User: The target is a GreA/GreB family elongation factor from Nannocystis: MSGSKVQFGAKVKILNVDSKEEQTVQIVGPEEADMKQGRIAVNSPLARALLSHDVGDEVKVMMPAGSRTFRILEISYS

The starting minibinder is: SNDEEIRKEVYDALYELWKDLNAGSSAEILIARFKKVLKLAKGASKKTRERAIKFLEENLEFMDLTEEQRRELEREIEEVR

Here is the predicted structure of the unmutated complex.
Amino acid sequence: MSGSKVQFGAKVKILNVDSKEEQTVQIVGPEEADMKQGRIAVNSPLARALLSHDVGDEVKVMMPAGSRTFRILEISYS
Amino acid sequence: SNDEEIRKEVYDALYELWKDLNAGSSAEILIARFKKVLKLAKGASKKTRERAIKFLEENLEFMDLTEEQRRELEREIEEVR
């Protein structure tokens, strides 16, 4: 069980608890961001919500359809 | 219905803005996306318009705006509200 928190460079597997959809995002610098490859900018809404959280935490993000909750499933660094 | 079509257009534009916010797109691109949402929301139901405005207000801080750009967008929000 990892005790690491989400930090810059992390690959984070998240569960959208409403849609049950899983996705993996990686937190990168703005110039490296690419939504098709799941790379989100560190200063972005989704990244800001995830930073400093642990596996099992739930975070809320204001999305177009309203506030949505994501649960952090895995955190890894390459 | 016509209302459902307008709602869909508003939500499509909101999702495009959402994607660009998380991609770290430039303020110029984000402002264009933002204004498109407002233009479409002006013709939407009150519920859809309020939802769009709430999203826009909650995400202004992620757009790396100058003070003048922020004031302009806030004024445009009030024109649609």

Where do they meet?

Reply: Binder helices 1 and 3 cover a largely nonpolar target patch that includes Met35, Pro45, Leu46 and Val61 through Ala65. Binder Trp18 spans much of it. All structures and outcomes here are computed, with effects drawn from comparing predicted interfaces rather than from measurement.

User: Is the variant with Leu21Ile, Lys54Ala, Asn59Leu and Phe62Met predicted to bind less or more avidly than the start?

Reply: Far less avidly, with no reliable pose. Originally, binder Leu21 rests on target Pro45, Lys54 on target Met62, and Phe62 on target Ser44, Pro45 and Arg48, while binder Asn59 only grazes the site. Disrupted packing may be responsible, but no single replacement can be blamed.

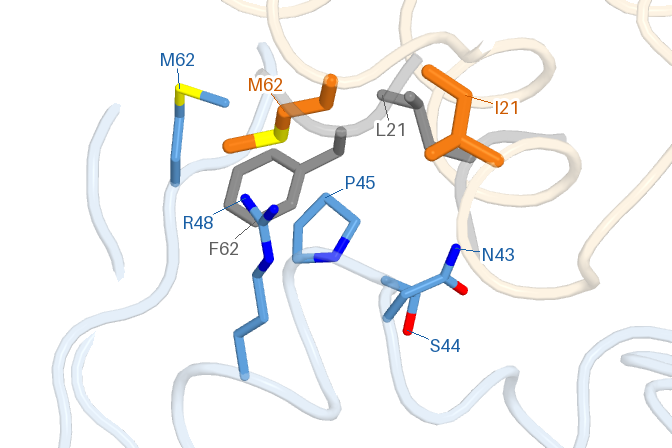
Phe62Met and Leu21Ile near target Ser44, Pro45 and Arg48, with old side chains gray, new ones orange and target residues blue. Only one of the repeated predictions is pictured each time, with dashes for its possible hydrogen bonds; the text counts only contacts that most of the models share.

User: Does Tyr15Lys with Glu58Asn reduce predicted affinity?

Reply: No, it raises it, and this variant becomes the incumbent, the design that further replacements build on. Binder positions 15 and 58 still touch target Pro64 and Met62, respectively. Binder Tyr11 gains contact with target Pro64, and binder Asn59 hydrogen-bonds to the target's Met62 backbone, suggesting a closer fit.

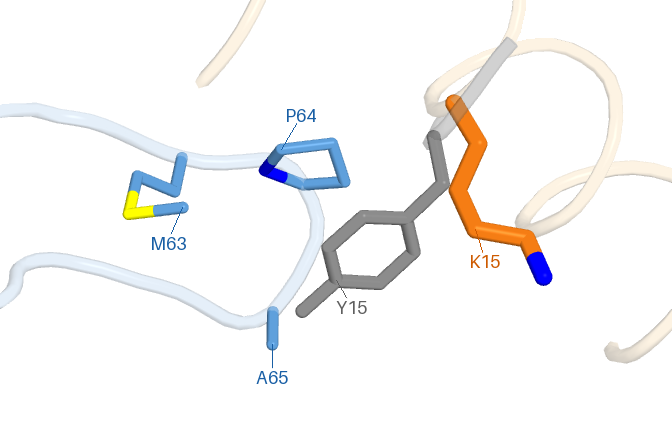
Tyr15Lys beside target Met63, Pro64 and Ala65.

User: Tag the prediction for Lys42Arg: better, worse or tie.

Reply: Tie, so Lys42 stays. Both side chains are positive, and neither makes lasting contact with the target from helix 2.

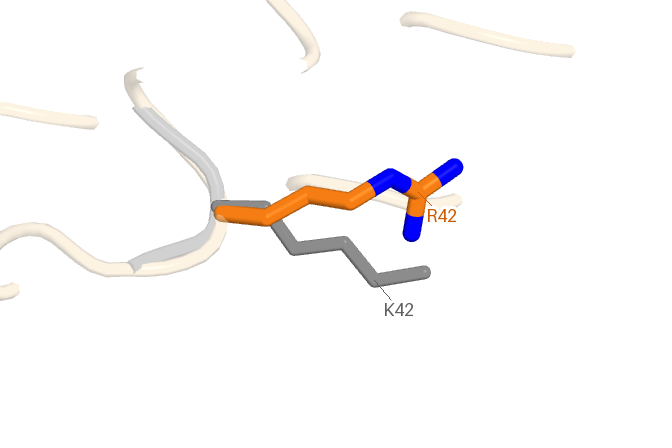
Lys42Arg, with no target residue close enough to draw.

User: What is the predicted effect of Leu14Asn, Lys19His, Lys54Arg and Phe55Leu on binding?

Reply: Negative, strongly so, and the binder cannot be placed with confidence. In the incumbent, Leu14 and Phe55 both meet target Pro64, Lys54 meets target Met62, and Lys19 skims target Met35. A polar residue at 14 and a smaller one at 55 may uncover the proline, though neither is tried alone.

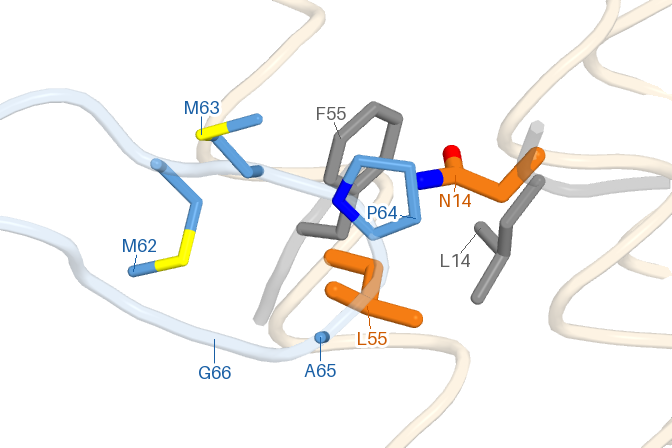
Phe55Leu and Leu14Asn laid onto the earlier pose, near target Met62, Met63 and Pro64.

User: Should Leu21Phe, Arg51Glu, Asn58Arg and Phe62Met give less or more avid binding?

Reply: Far less avid, by prediction, and no dependable pose emerges. The incumbent's Leu21 and Phe62 share target Pro45, its Asn58 lies against target Met62, and its Arg51 brushes target Pro64. Shape and charge change together, so the cause is unresolved.

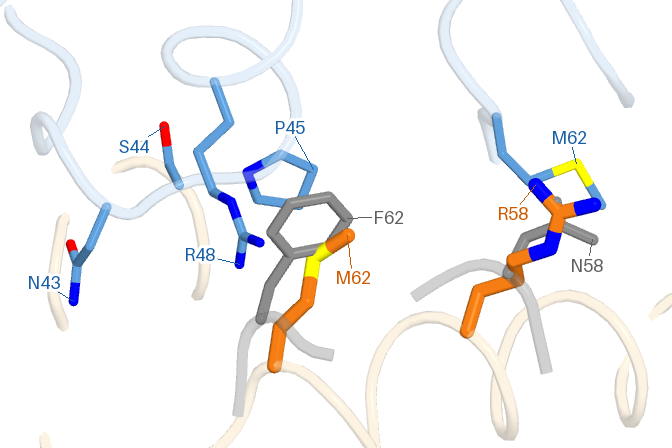
Phe62Met and Asn58Arg near target Pro45, Arg48 and Met62.

User: Does Lys19Tyr lower the modelled affinity?

Reply: No, it raises it, and Tyr19 joins the incumbent. On helix 1, the lysine hardly reaches target Met35, whereas tyrosine settles against it. The ring probably offers methionine a better nonpolar partner.

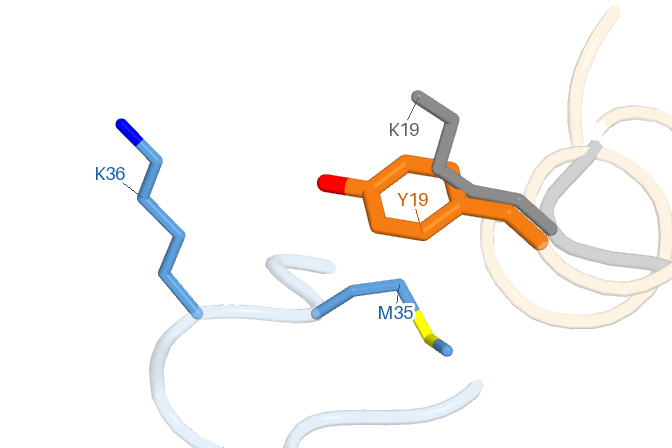
Lys19Tyr beside target Met35 and Lys36.

User: Is Asn22Glu with Gly24Leu computed as better, worse or a tie?

Reply: Worse, by far. Binder Glu22 keeps the asparagine's hydrogen bonds to target Ser44 and the Ala41 and Leu46 backbones, while its packing shifts from target Ser44 and Pro45 to Leu46. In the binder's loop, Leu24 presses on target Ala41, Asn43 and Ser44, where glycine makes little contact. Buried charge or crowding could explain the loss.

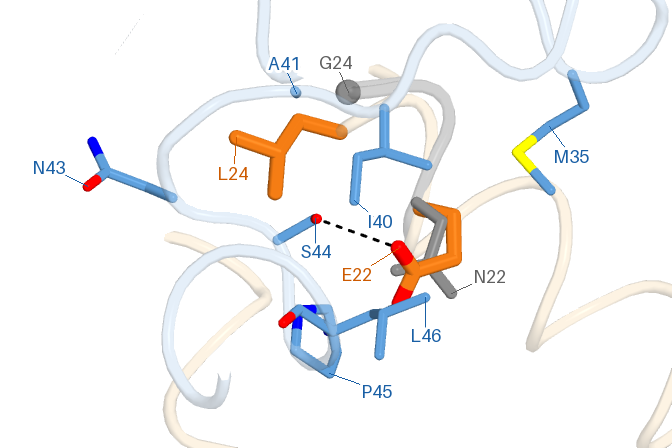
Asn22Glu and Gly24Leu among target Met35, Ala41, Asn43, Ser44 and Leu46.

User: What is the expected effect of Ala23Gly, Asn59Ser, Arg71Ala and Glu76Met?

Reply: Positive, and all four carry forward. Binder position 23 still only skirts target Met35, Ser59 loses the bond to target Met62, and positions 71 and 76 on helix 4 make no steady contact. Elsewhere, binder Trp18 gains target Met35 and binder Tyr19 gains target Lys36, while binder Asn22 leaves target Pro45. Helix 1 may settle differently, but no one replacement earns the credit.

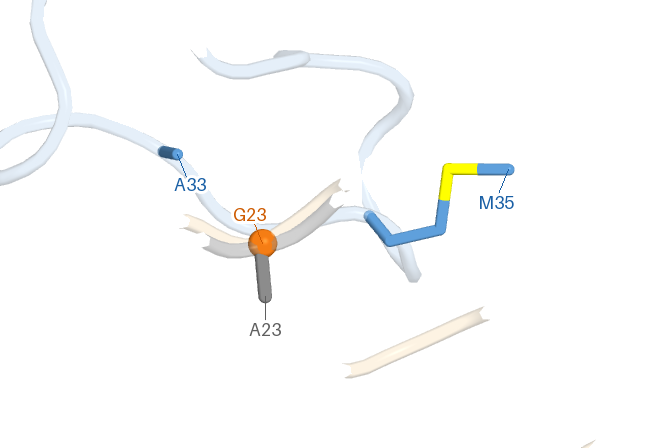
Ala23Gly near target Ala33 and Met35.

User: Is the Phe55Tyr variant predicted to bind less or more avidly than the incumbent?

Reply: About equally avidly, so Phe55 stays. Either ring on helix 3 covers target Met62, Met63 and Pro64. The hydroxyl brings no new hydrogen bond, and binder Trp18 loses contact with target Pro45 and Leu46 at no evident cost.

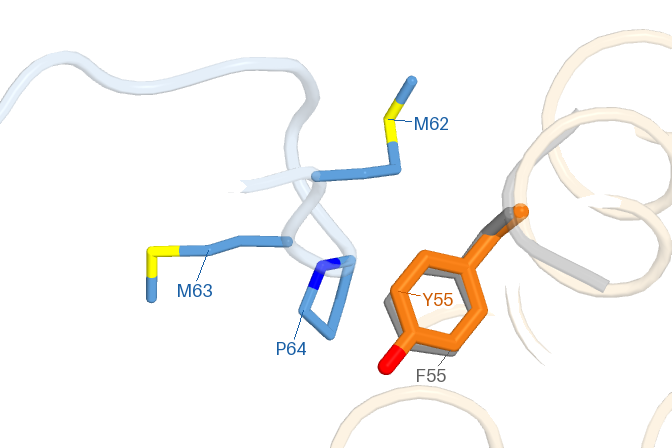
Phe55Tyr against target Met62, Met63 and Pro64.

User: Does Phe62Lys reduce the expected affinity?

Reply: Yes, sharply. The binder's phenylalanine spans target Ser44, Pro45 and Arg48. Lysine keeps only the proline, which binder Trp18 no longer touches. Losing the broad ring and bringing positive charge near the target's arginine plausibly both hurt.

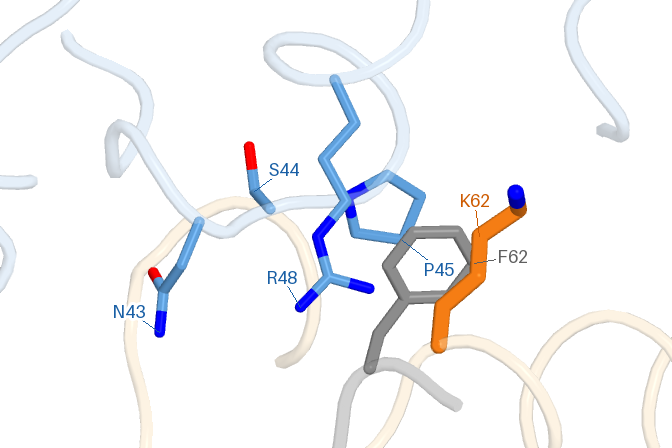
Phe62Lys near target Ser44, Pro45 and Arg48.

User: Better, worse or tie: what is predicted for Phe55Trp?

Reply: Worse. Tryptophan keeps the same packing partners and adds hydrogen bonds to the target's Met62 and Met63 backbones. However, binder Trp18, Tyr19 and Lys54 lose target Met35, Lys36 and Met62, respectively. The larger ring seems to gain locally at the expense of the wider fit.

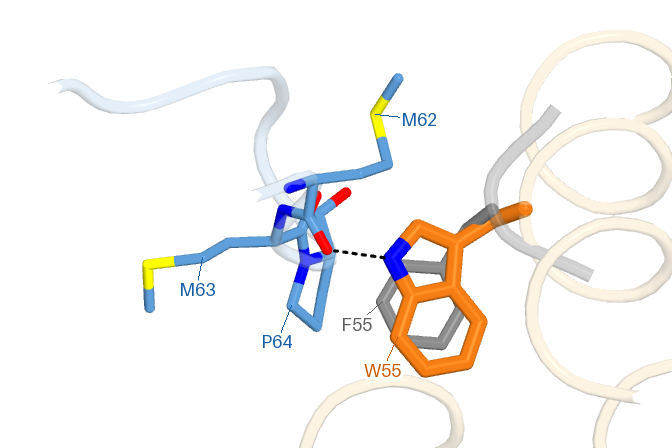
Phe55Trp against target Met62, Met63 and Pro64.

User: What is the modelled effect of Tyr19Val with Asn58Met?

Reply: Neutral, and neither is kept. Binder Val19 holds target Met35 but gives up Lys36, while binder Met58 reaches target Pro45 as well as Met62. The effects may be small or may cancel.

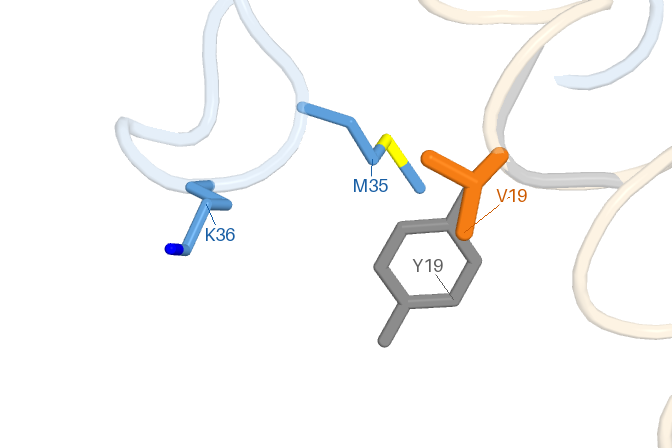
Tyr19Val beside target Met35 and Lys36.

User: Is the variant with Asn22Leu and Arg51Met expected to bind less or more avidly?

Reply: About equally, so the incumbent stands. Binder Leu22 loses the hydrogen bonds to target Ser44 and Leu46, keeps the backbone bond to target Ala41, and nestles against target Met35 and Ile40. Binder position 51 stays marginal, and binder Trp18 and Tyr19 shed some packing. Nonpolar contact may offset the missing bonds.

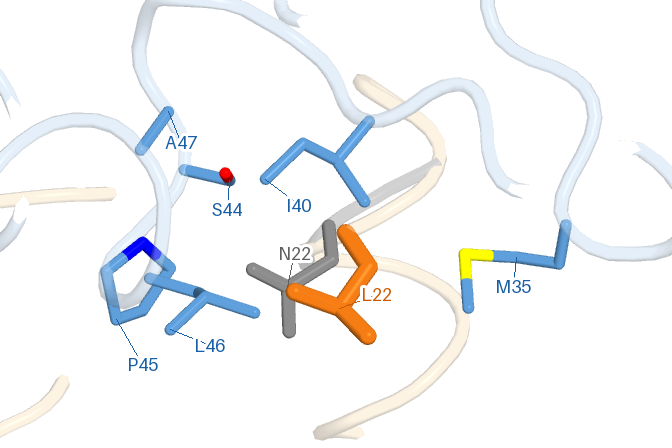
Asn22Leu among target Met35, Ile40, Ser44 and Leu46.

User: Does Asn22Tyr with Phe55Met reduce computed affinity?

Reply: Yes, greatly, leaving no trustworthy pose. Tyrosine may be too bulky where binder Asn22 fits against target Met35 and Ser44, and methionine lacks the ring that covers target Met62 through Pro64. Either could be responsible.

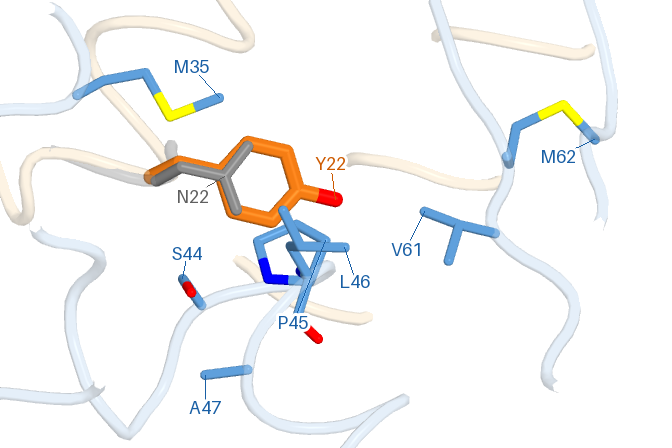
Asn22Tyr laid onto the earlier pose, near target Met35, Ser44 and Leu46.

User: Tag the prediction for Leu21Lys with Glu61Lys: better, worse or tie.

Reply: Much worse, with the binder's placement uncertain. In the incumbent, Leu21 touches target Pro45 and Glu61 forms a salt bridge with target Arg48. The pair probably puts charge on a nonpolar contact and turns attraction into repulsion, though their shares are unknown.

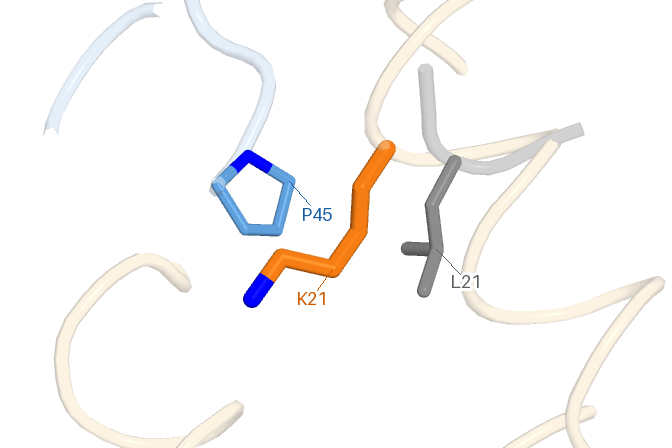
Leu21Lys beside target Pro45.

User: What is the predicted effect of Arg51Lys?

Reply: Neutral, so Arg51 stays. The binder's arginine only brushes target Pro64 and Ala65, and lysine makes no stable contact, so there seems little to lose.

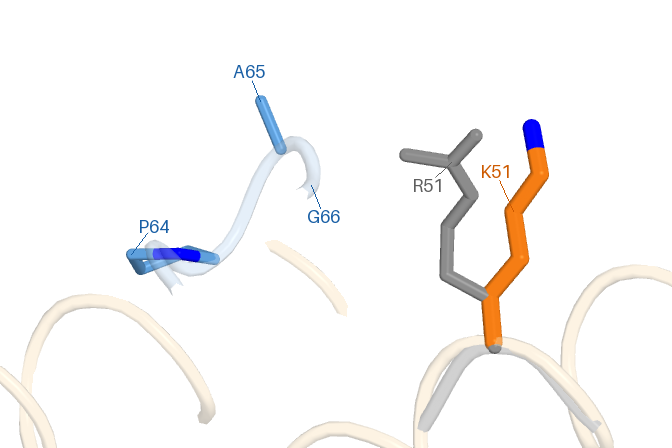
Arg51Lys near target Pro64, Ala65 and Gly66.

User: Is the Tyr19Ile variant modelled to bind less or more avidly?

Reply: About equally avidly, and Tyr19 remains. Isoleucine keeps target Met35 and loses Lys36, which suggests that the methionine contact is the useful one.

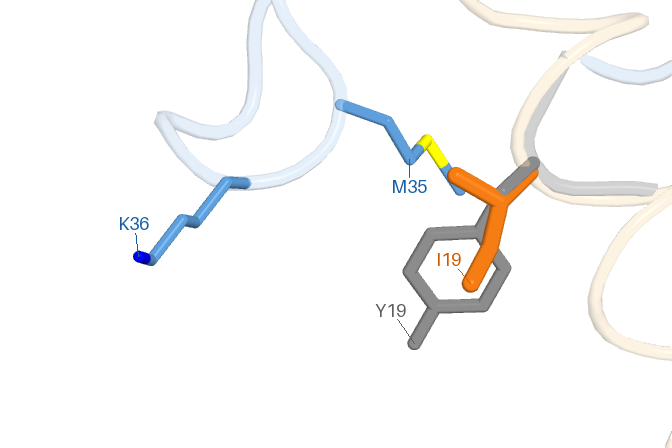
Tyr19Ile beside target Met35 and Lys36.

User: Which design is best overall?

Reply: The incumbent with Tyr15Lys, Lys19Tyr, Ala23Gly, Glu58Asn, Asn59Ser, Arg71Ala and Glu76Met. It is predicted to bind far better than the start, with a confidently modelled interface.

Its sequence is: SNDEEIRKEVYDALKELWYDLNGGSSAEILIARFKKVLKLAKGASKKTRERAIKFLENSLEFMDLTEEQRAELERMIEEVR

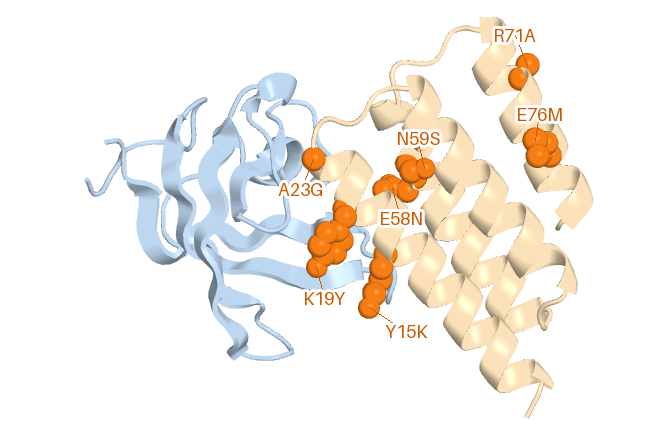
The final complex, with the target pale blue, the binder pale orange and side chains that differ from the start as orange spheres.

User: What does this target want from a binder?

Reply: The predictions favor nonpolar cover for the target's Pro45 and Pro64. Binder Trp18 bridges both, although it is never varied. Binder Leu21 and Phe62 cover the first proline, and binder Tyr11, Leu14 and Phe55 the second. Binder position 55 suits phenylalanine or tyrosine, and position 19 suits tyrosine or a branched nonpolar side chain against target Met35.

Binder position 22 makes a backbone bond to target Ala41 and accepts asparagine or, at least alongside Arg51Met, leucine. Binder Glu61 complements target Arg48, while positions 42 and 51 tolerate conservative replacements.

The predictions disfavor tryptophan at binder position 55 and lysine at 62. From combined replacements only, they also caution against polar residues at 14 and 21, charge or a large ring at 22, bulk at 24, nonaromatic residues at 55, and positive charge at 61.